User: A leucine near the end of this target, a DUF2218 domain-containing protein from Pseudomonas, has several nanobody side chains gathered around it. How do the two proteins meet?

Target: MTVYDAYVNCANPARLMTRLCRHWGHKFTVELDEGRGAVEFPNGRCEFVSEVGLLQVSLRMPEDNQARMQQVVAEHLQRMAGDEPLVIEWRVRLE

Starting nanobody: QVQLVESGGGLVQPGRSLRLSCAASGYSVSDYFQAWYRQAPGKQRELVASIISSGGTNYADSVKGRFTISRDNGKNTVYLQMNSLKPEDTAVYYCNVGLRRYWGQGTQVTVSS

Predicted complex (target, then binder):
């Protein structure tokens, strides 16, 4: 298991997080709380923390799955953001 | 080992400027999310400014147009330039990497006439 983080500047991070978690809630176990969210995938977990103007996205998964799931998560985030372009850069978690 | 050391705080009059510095070690500031938070007495710590690895910045509404976050990759240092300071900016300012993960010790900024 490895963890990668992405820090996404966006206009409404709470809305973005909520929309994505609700989208995936029909397929996966989802948690939503004030300013936080999570999606349980078969092989890992994606977590969200919203701050003013910022969404932290964390992906815990086996290294072999990371590149594919990072792309899946980024594409879904961009879709949920509509016309707002997102810059999503994944970095291995600072330990 | 990640370490963050803030400096540059002090007592200043309203309308003046300060520049805070955050010397980082154990990682490269160009590779990770960097932020400044502040905490006034009796209040929760709040995000003031952030910079992502690609250089994009974000600011709290209360400081937009007055504060600027920047970094010097050669010195592995993150800055907060604070202009047009107000008494409401009085707080301990904390450098952060990894969103609530690693913190410096804090530097006091006091804005008082």
């Amino acid at each position: 298991m490895t963890v990668y983080d992405a820090y996404v500047n966006c206009a409404n991070p709470a809305r973005l997080m909520t929309r994505l978690c609700r989208h995936w809630g029909h397929k996966f176990t989802v948690e939503l709380d004030e300013g936080r969210g999570a999606v349980e995938f078969p092989n890992g977990r994606c977590e969200f923390v919203s701050e003013v103007g910022l969404l932290q996205v964390s992906l815990r998964m086996p290294e072999d799955n990371q590149a594919r799931m990072q792309q899946v998560v980024a594409e879904h985030l961009q879709r949920m953001a509509g016309d707002e372009p997102l810059v999503i850069e994944w970095r291995v978690r600072l330990e | 080992q990640v370490q963050l050391v803030e400096s540059g705080g002090g007592l200043v009059q309203p309308g003046r400027s300060l520049r805070l510095s955050c010397a980082a070690s154990g990682y490269s500031v160009s590779d990770y999310f960097q932020a400044w938070y502040r905490q006034a007495p009796g209040k929760q710590r709040e995000l003031v400014a952030s910079i992502i690895s690609s250089g994009g910045t974000n600011y709290a509404d209360s400081v937009k147009g007055r504060f600027t976050i920047s970094r010097d990759n050669g010195k592995n240092t993150v800055y907060l330039q604070m202009n047009s300071l107000k008494p409401e900016d009085t707080a301990v300012y904390y450098c952060n990497v990894g969103l609530r993960r690693y913190w410096g010790q804090g530097t006091q900024v006091t804005v008082s006439s």

Reply: That is target Leu94, contacted by binder Val2, Tyr27, Tyr32, Val97 and Tyr102, numbering sequentially along each chain rather than by an antibody scheme. The binder also covers strands bearing target Tyr7, Glu51 and Leu54, and reaches target Glu89 and Arg91 in a loop. All structures here are predicted, and every binding outcome is computed from them rather than measured.

User: Binder Gly98, in CDR3, only grazes target Tyr7 and Gln56. How does Gly98Trp affect the favourability of binding?

Reply: Predicted favourability drops sharply. The variant cannot be placed reliably on the target, perhaps because tryptophan needs more room than this position offers.

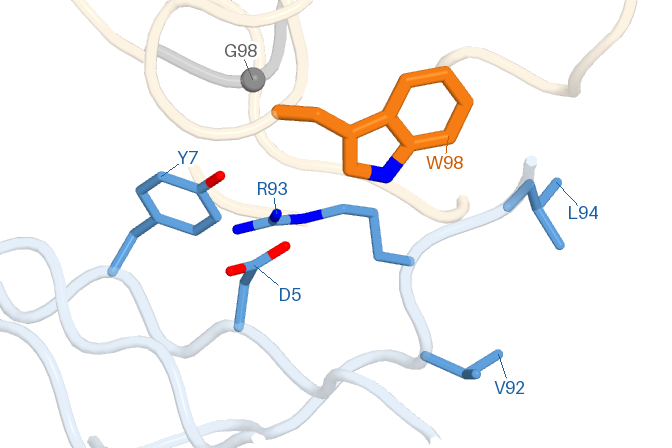
Gly98Trp near target Tyr7, Arg93 and Leu94, with the old residue gray, the new one orange and target residues blue. Dashes in these pictures mark polar contacts in a single prediction; the text follows the consensus of the predictions, so the two can differ.

User: Binder Leu99, in CDR3, rests against target Tyr7, Val49, Glu51 and Gln56. Does Leu99Arg favour binding or disfavour it?

Reply: It is predicted to disfavour it. Arginine gains hydrogen bonds to target Tyr7, Gln56 and Ser58, but sits near target Arg93. Charge repulsion and lost nonpolar packing may outweigh those bonds.

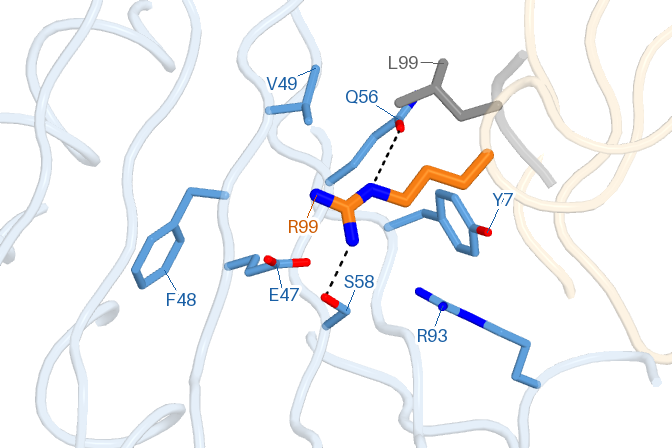
Leu99Arg with target Tyr7, Gln56, Ser58 and Arg93.

User: Binder Ile52, in CDR2, leans on target Tyr7. What happens to binding in the Ile52Asp variant?

Reply: It likely goes down. Aspartate lies against target Glu89, and several contacts elsewhere rearrange. Trading a hydrophobic contact for neighbouring negative charges is a plausible cause.

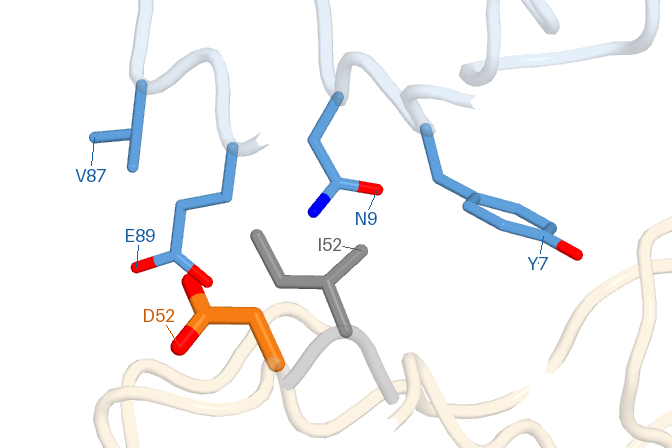
Ile52Asp with target Tyr7 and Glu89.

User: Binder Tyr102, in CDR3, touches target Leu94. What happens to affinity with Tyr102Trp?

Reply: Predicted affinity falls. Tryptophan meets target Glu95 instead, suggesting that the larger ring fits less well beside the leucine.

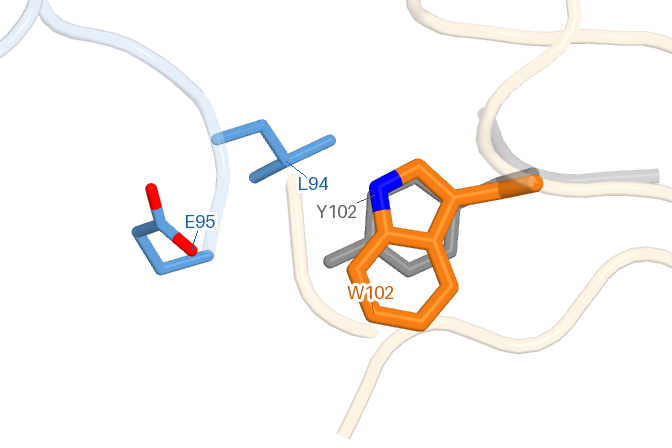
Tyr102Trp with target Leu94 and Glu95.

User: Binder Ser53, in CDR2, hydrogen-bonds to target Glu89 and Arg91. What's the binding outcome of Ser53Thr?

Reply: No meaningful shift is predicted. Threonine retains a hydroxyl and both bonds, and its added packing against target Arg91 seems to bring little.

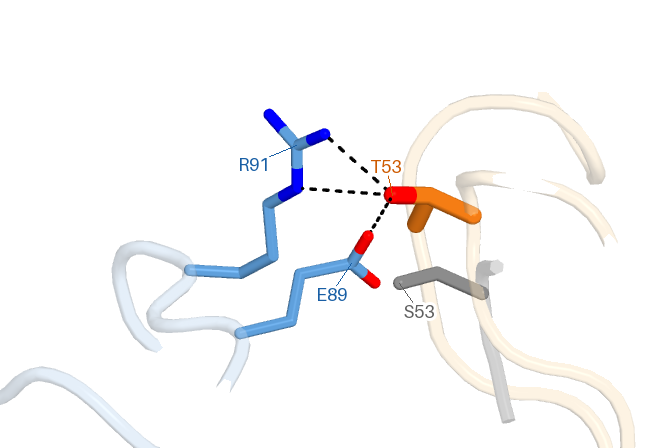
Ser53Thr with target Glu89 and Arg91.

User: Binder Tyr32, in CDR1, contacts target Arg91 and Leu94 and hydrogen-bonds to the backbone of target Val92. How does Tyr32Val affect the favourability of binding?

Reply: It goes down steeply in the prediction, and no dependable bound arrangement emerges. Valine lacks the hydroxyl and is probably too short to replace the ring's packing.

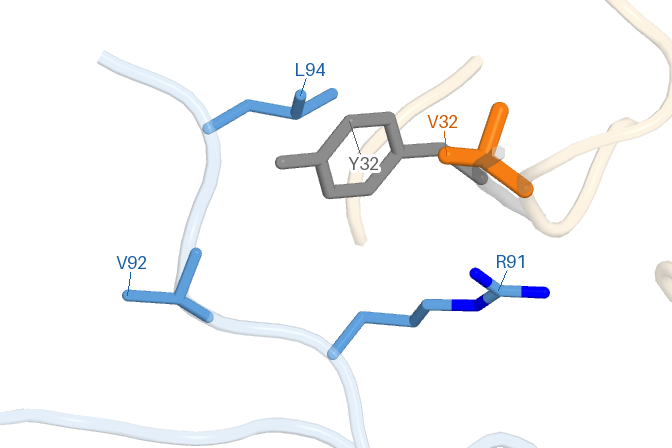
Tyr32Val with target Arg91, Val92 and Leu94.

User: Binder Phe33, in CDR1, lies against target Tyr7 and Leu54. Does Phe33Met favour binding or disfavour it?

Reply: Neither, the predictions suggest. Methionine reaches both residues, so a flexible hydrophobic chain can apparently stand in for the ring.

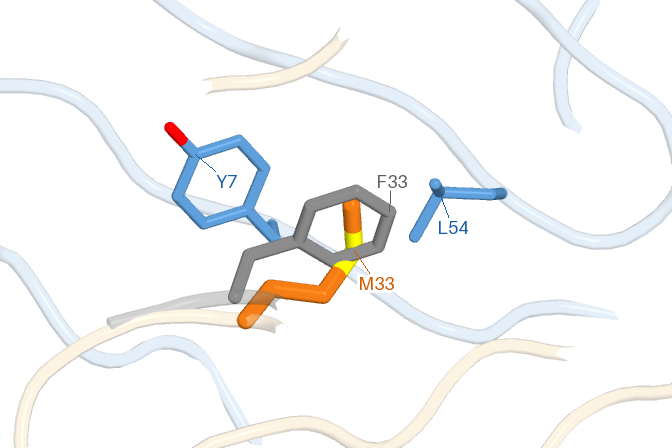
Phe33Met with target Tyr7 and Leu54.

User: Binder Thr57, in CDR2, just brushes target Asn9. What happens to binding in the Thr57His variant?

Reply: It likely weakens. Histidine makes the same marginal contact, so the contacts do not explain the loss.

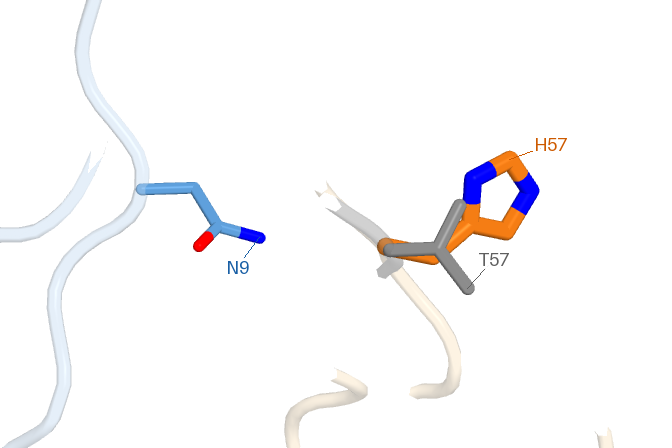
Thr57His with target Asn9.

User: Binder Ser54, in CDR2, hydrogen-bonds through its backbone to target Glu89. What happens to affinity when Ser54Thr is introduced?

Reply: Computed affinity holds steady. Packing against the same glutamate replaces the hydrogen bond, possibly an even trade.

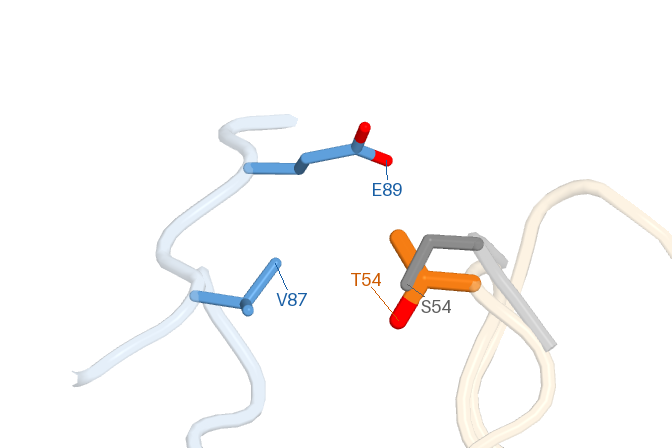
Ser54Thr with target Val87 and Glu89.

User: Binder Val97, in CDR3, sits against target Leu94. What's the binding outcome of Val97Lys?

Reply: A large predicted reduction, with the binder's placement left uncertain. A long, charged side chain probably disrupts the hydrophobic cluster around that leucine.

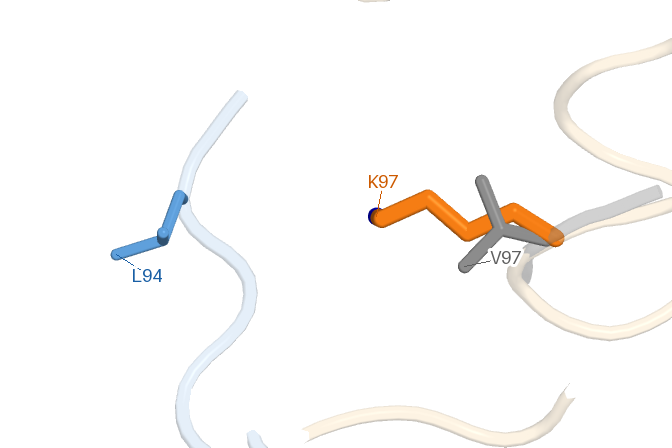
Val97Lys with target Leu94.

User: Back at binder Phe33, which touches target Tyr7 and Leu54, how does Phe33Tyr affect the favourability of binding?

Reply: Predicted favourability goes up, making this the best design so far, and the mutation is carried forward. Tyrosine keeps both contacts. Elsewhere, binder Asp31 gains a salt bridge to target Arg91, and binder Asn58 hydrogen-bonds to target Asn9 instead of the backbone of target Val92. The new hydroxyl has no evident partner, so the benefit may be indirect.

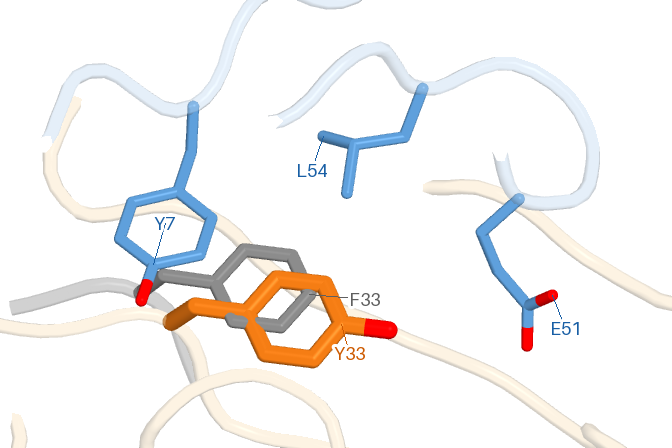
Phe33Tyr with target Tyr7, Glu51 and Leu54.

User: In that design, binder Leu99 contacts target Val49, Glu51, Leu54 and Gln56. Does Leu99Tyr favour binding or disfavour it?

Reply: It strongly disfavours predicted binding, and no trustworthy complex emerges. Together with the arginine result, this suggests a patch that suits leucine better than larger, more polar side chains.

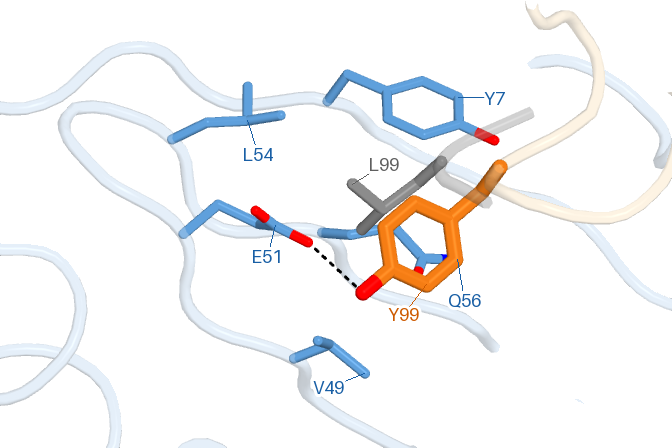
Leu99Tyr with target Val49, Glu51, Leu54 and Gln56.

User: Binder Arg101, in CDR3, lies against the like-charged target Arg93, hydrogen-bonds to the backbone of target Leu94 and forms a salt bridge with target Glu95. What happens to binding in the Arg101Asn variant?

Reply: It likely goes down. Asparagine scarcely reaches target Arg93 and Leu94, although the backbone of binder Gly98 gains a hydrogen bond to target Tyr7. Arginine's contacts seem worth more than its repulsion costs.

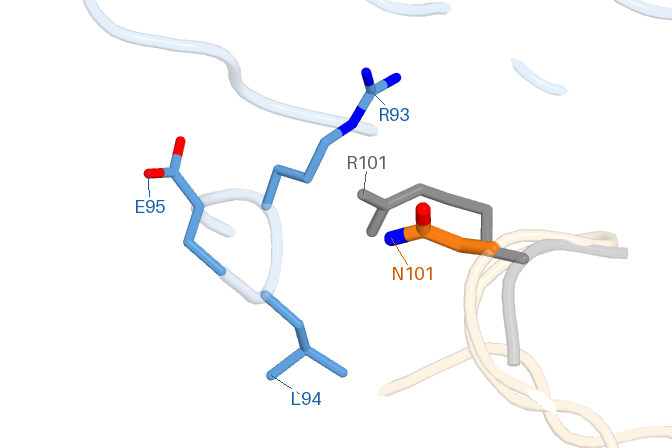
Arg101Asn with target Arg93, Leu94 and Glu95.

User: Binder Ser53 now hydrogen-bonds only to target Glu89. What happens to affinity with Ser53Asn?

Reply: Predicted affinity rises, and this mutation joins Phe33Tyr in the best design so far. Asparagine keeps the bond, while binder Tyr32 loses its packing against target Arg91. The amide may meet the glutamate at a better angle, but the contacts alone do not account for the gain.

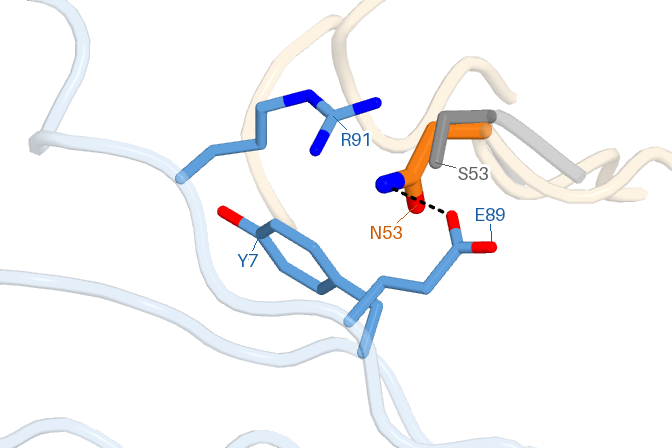
Ser53Asn with target Tyr7, Glu89 and Arg91.

User: Binder Tyr102 still rests on target Leu94. What's the binding outcome of Tyr102Arg?

Reply: A predicted reduction. Arginine hydrogen-bonds to the backbone of target Glu95, and binder Tyr37 stops packing against target Glu51. As with tryptophan here, the leucine contact disappears, which is the likely cost.

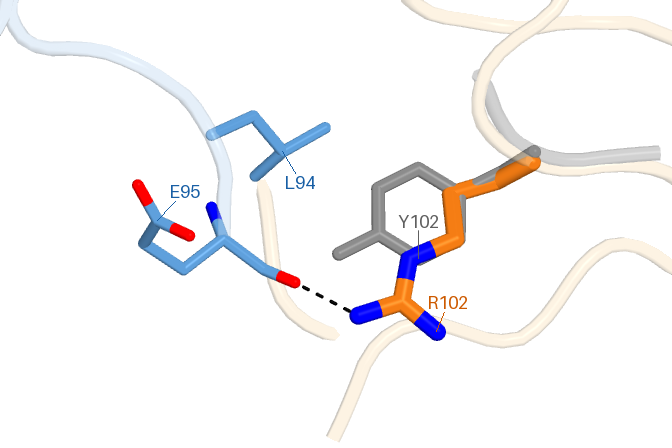
Tyr102Arg with target Leu94 and Glu95.

User: Binder Tyr59, in CDR2, hardly reaches target Val52. How does Tyr59Trp affect the favourability of binding?

Reply: It is essentially unaffected in the prediction. Tryptophan stays just as peripheral, so its extra surface probably goes unused.

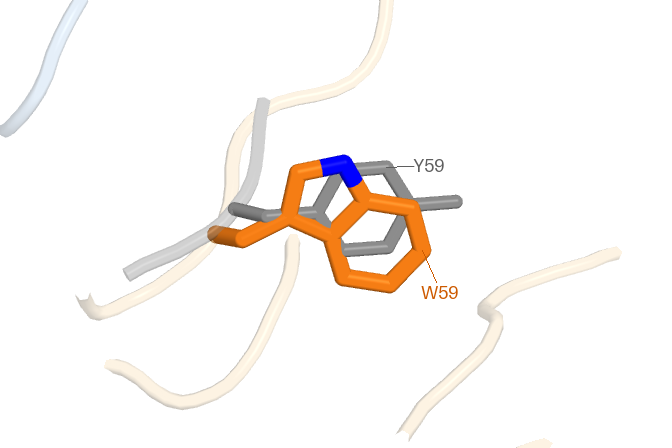
Tyr59Trp, with no target residue close enough to draw.

User: Given that same faint contact with target Val52, does Tyr59Leu favour binding or disfavour it?

Reply: Neither, as modelled. Leucine also stays at the margin, and binder Tyr37 loses its packing against target Glu51 without evident cost. Binder position 59 seems to contribute little.

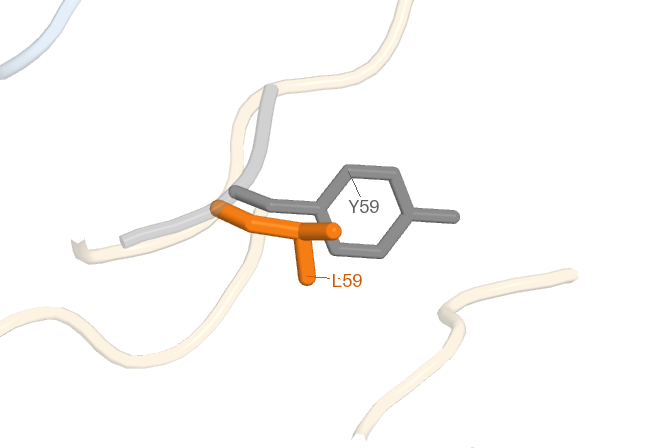
Tyr59Leu, with no target residue near enough to show.

User: Binder Gly98 still only skims target Tyr7 and Gln56. What happens to binding in the Gly98His variant?

Reply: It likely drops a long way. Yet histidine hydrogen-bonds to target Asp5, Tyr7 and the Leu94 backbone, and presses against target Asp5, Arg93 and Leu94. Binder Leu99 meanwhile shifts from target Leu54 to target Tyr7. Since tryptophan also fares badly here, the loop may need glycine's small size or backbone freedom more than extra contacts.

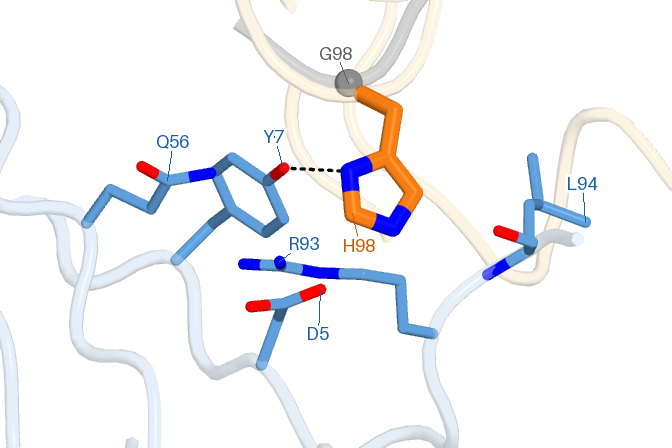
Gly98His with target Asp5, Tyr7, Arg93 and Leu94.

User: Binder Arg100, in CDR3, forms a salt bridge with target Glu51. What happens to affinity when Arg100Ala is introduced?

Reply: Predicted affinity falls sharply. Alanine makes no lasting target contact, binder Tyr37 and Leu47 stop packing against target Glu51, and binder Asn53 loses its bond to target Glu89. New contacts between binder Tyr102 and target Glu95 do not compensate. The salt bridge probably helps seat the wider interface.

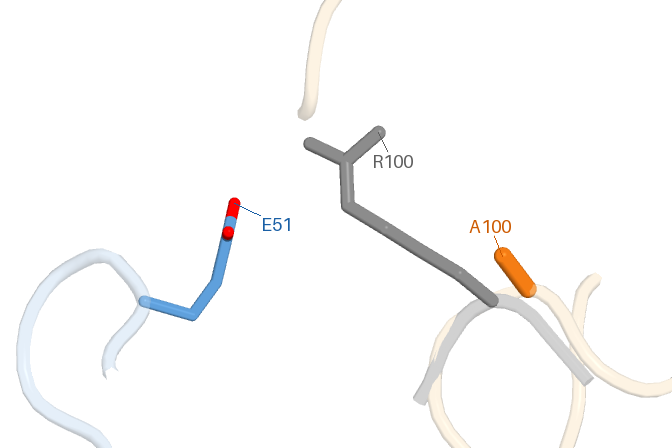
Arg100Ala with target Glu51.

User: Which design comes out best overall?

Reply: The one carrying Phe33Tyr and Ser53Asn. It is predicted to bind far better than the starting nanobody, and its interface is modelled with confidence.

Final nanobody: QVQLVESGGGLVQPGRSLRLSCAASGYSVSDYYQAWYRQAPGKQRELVASIINSGGTNYADSVKGRFTISRDNGKNTVYLQMNSLKPEDTAVYYCNVGLRRYWGQGTQVTVSS

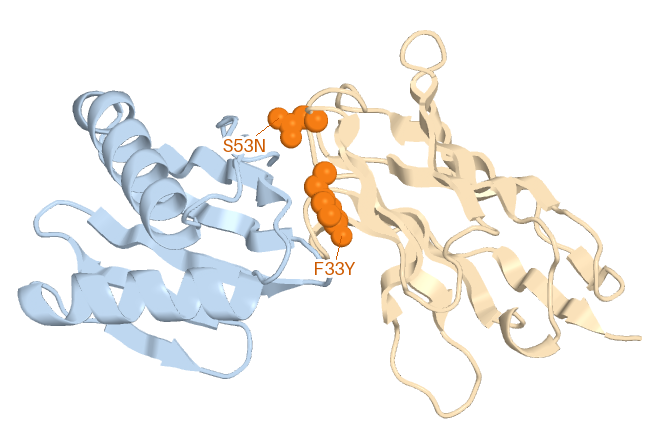
The whole final complex, with the target pale blue, the binder pale orange and the side chains of binder Tyr33 and Asn53 as orange spheres.

User: What does this target want from a binder?

Reply: The predictions favour a hydrophobic and aromatic cluster around target Leu94, including binder Tyr32, Val97 and Tyr102. On the target's strands, they favour binder Arg100 paired with target Glu51, binder Leu99 against target Val49 and Leu54, and binder Tyr33 and Ile52 against target Tyr7. At binder position 53 they prefer asparagine to serine as the hydrogen-bond partner of target Glu89, and at 101 they prefer arginine's reach to asparagine.

Binder position 59 tolerates tryptophan or leucine and 54 tolerates threonine, while 57 does better with threonine than histidine. In the binder, the predictions argue against charge at 52, 97 or 99, larger side chains at Gly98 or Leu99, shortening Tyr32 or Arg100, and replacements for Tyr102 that give up its contact with target Leu94.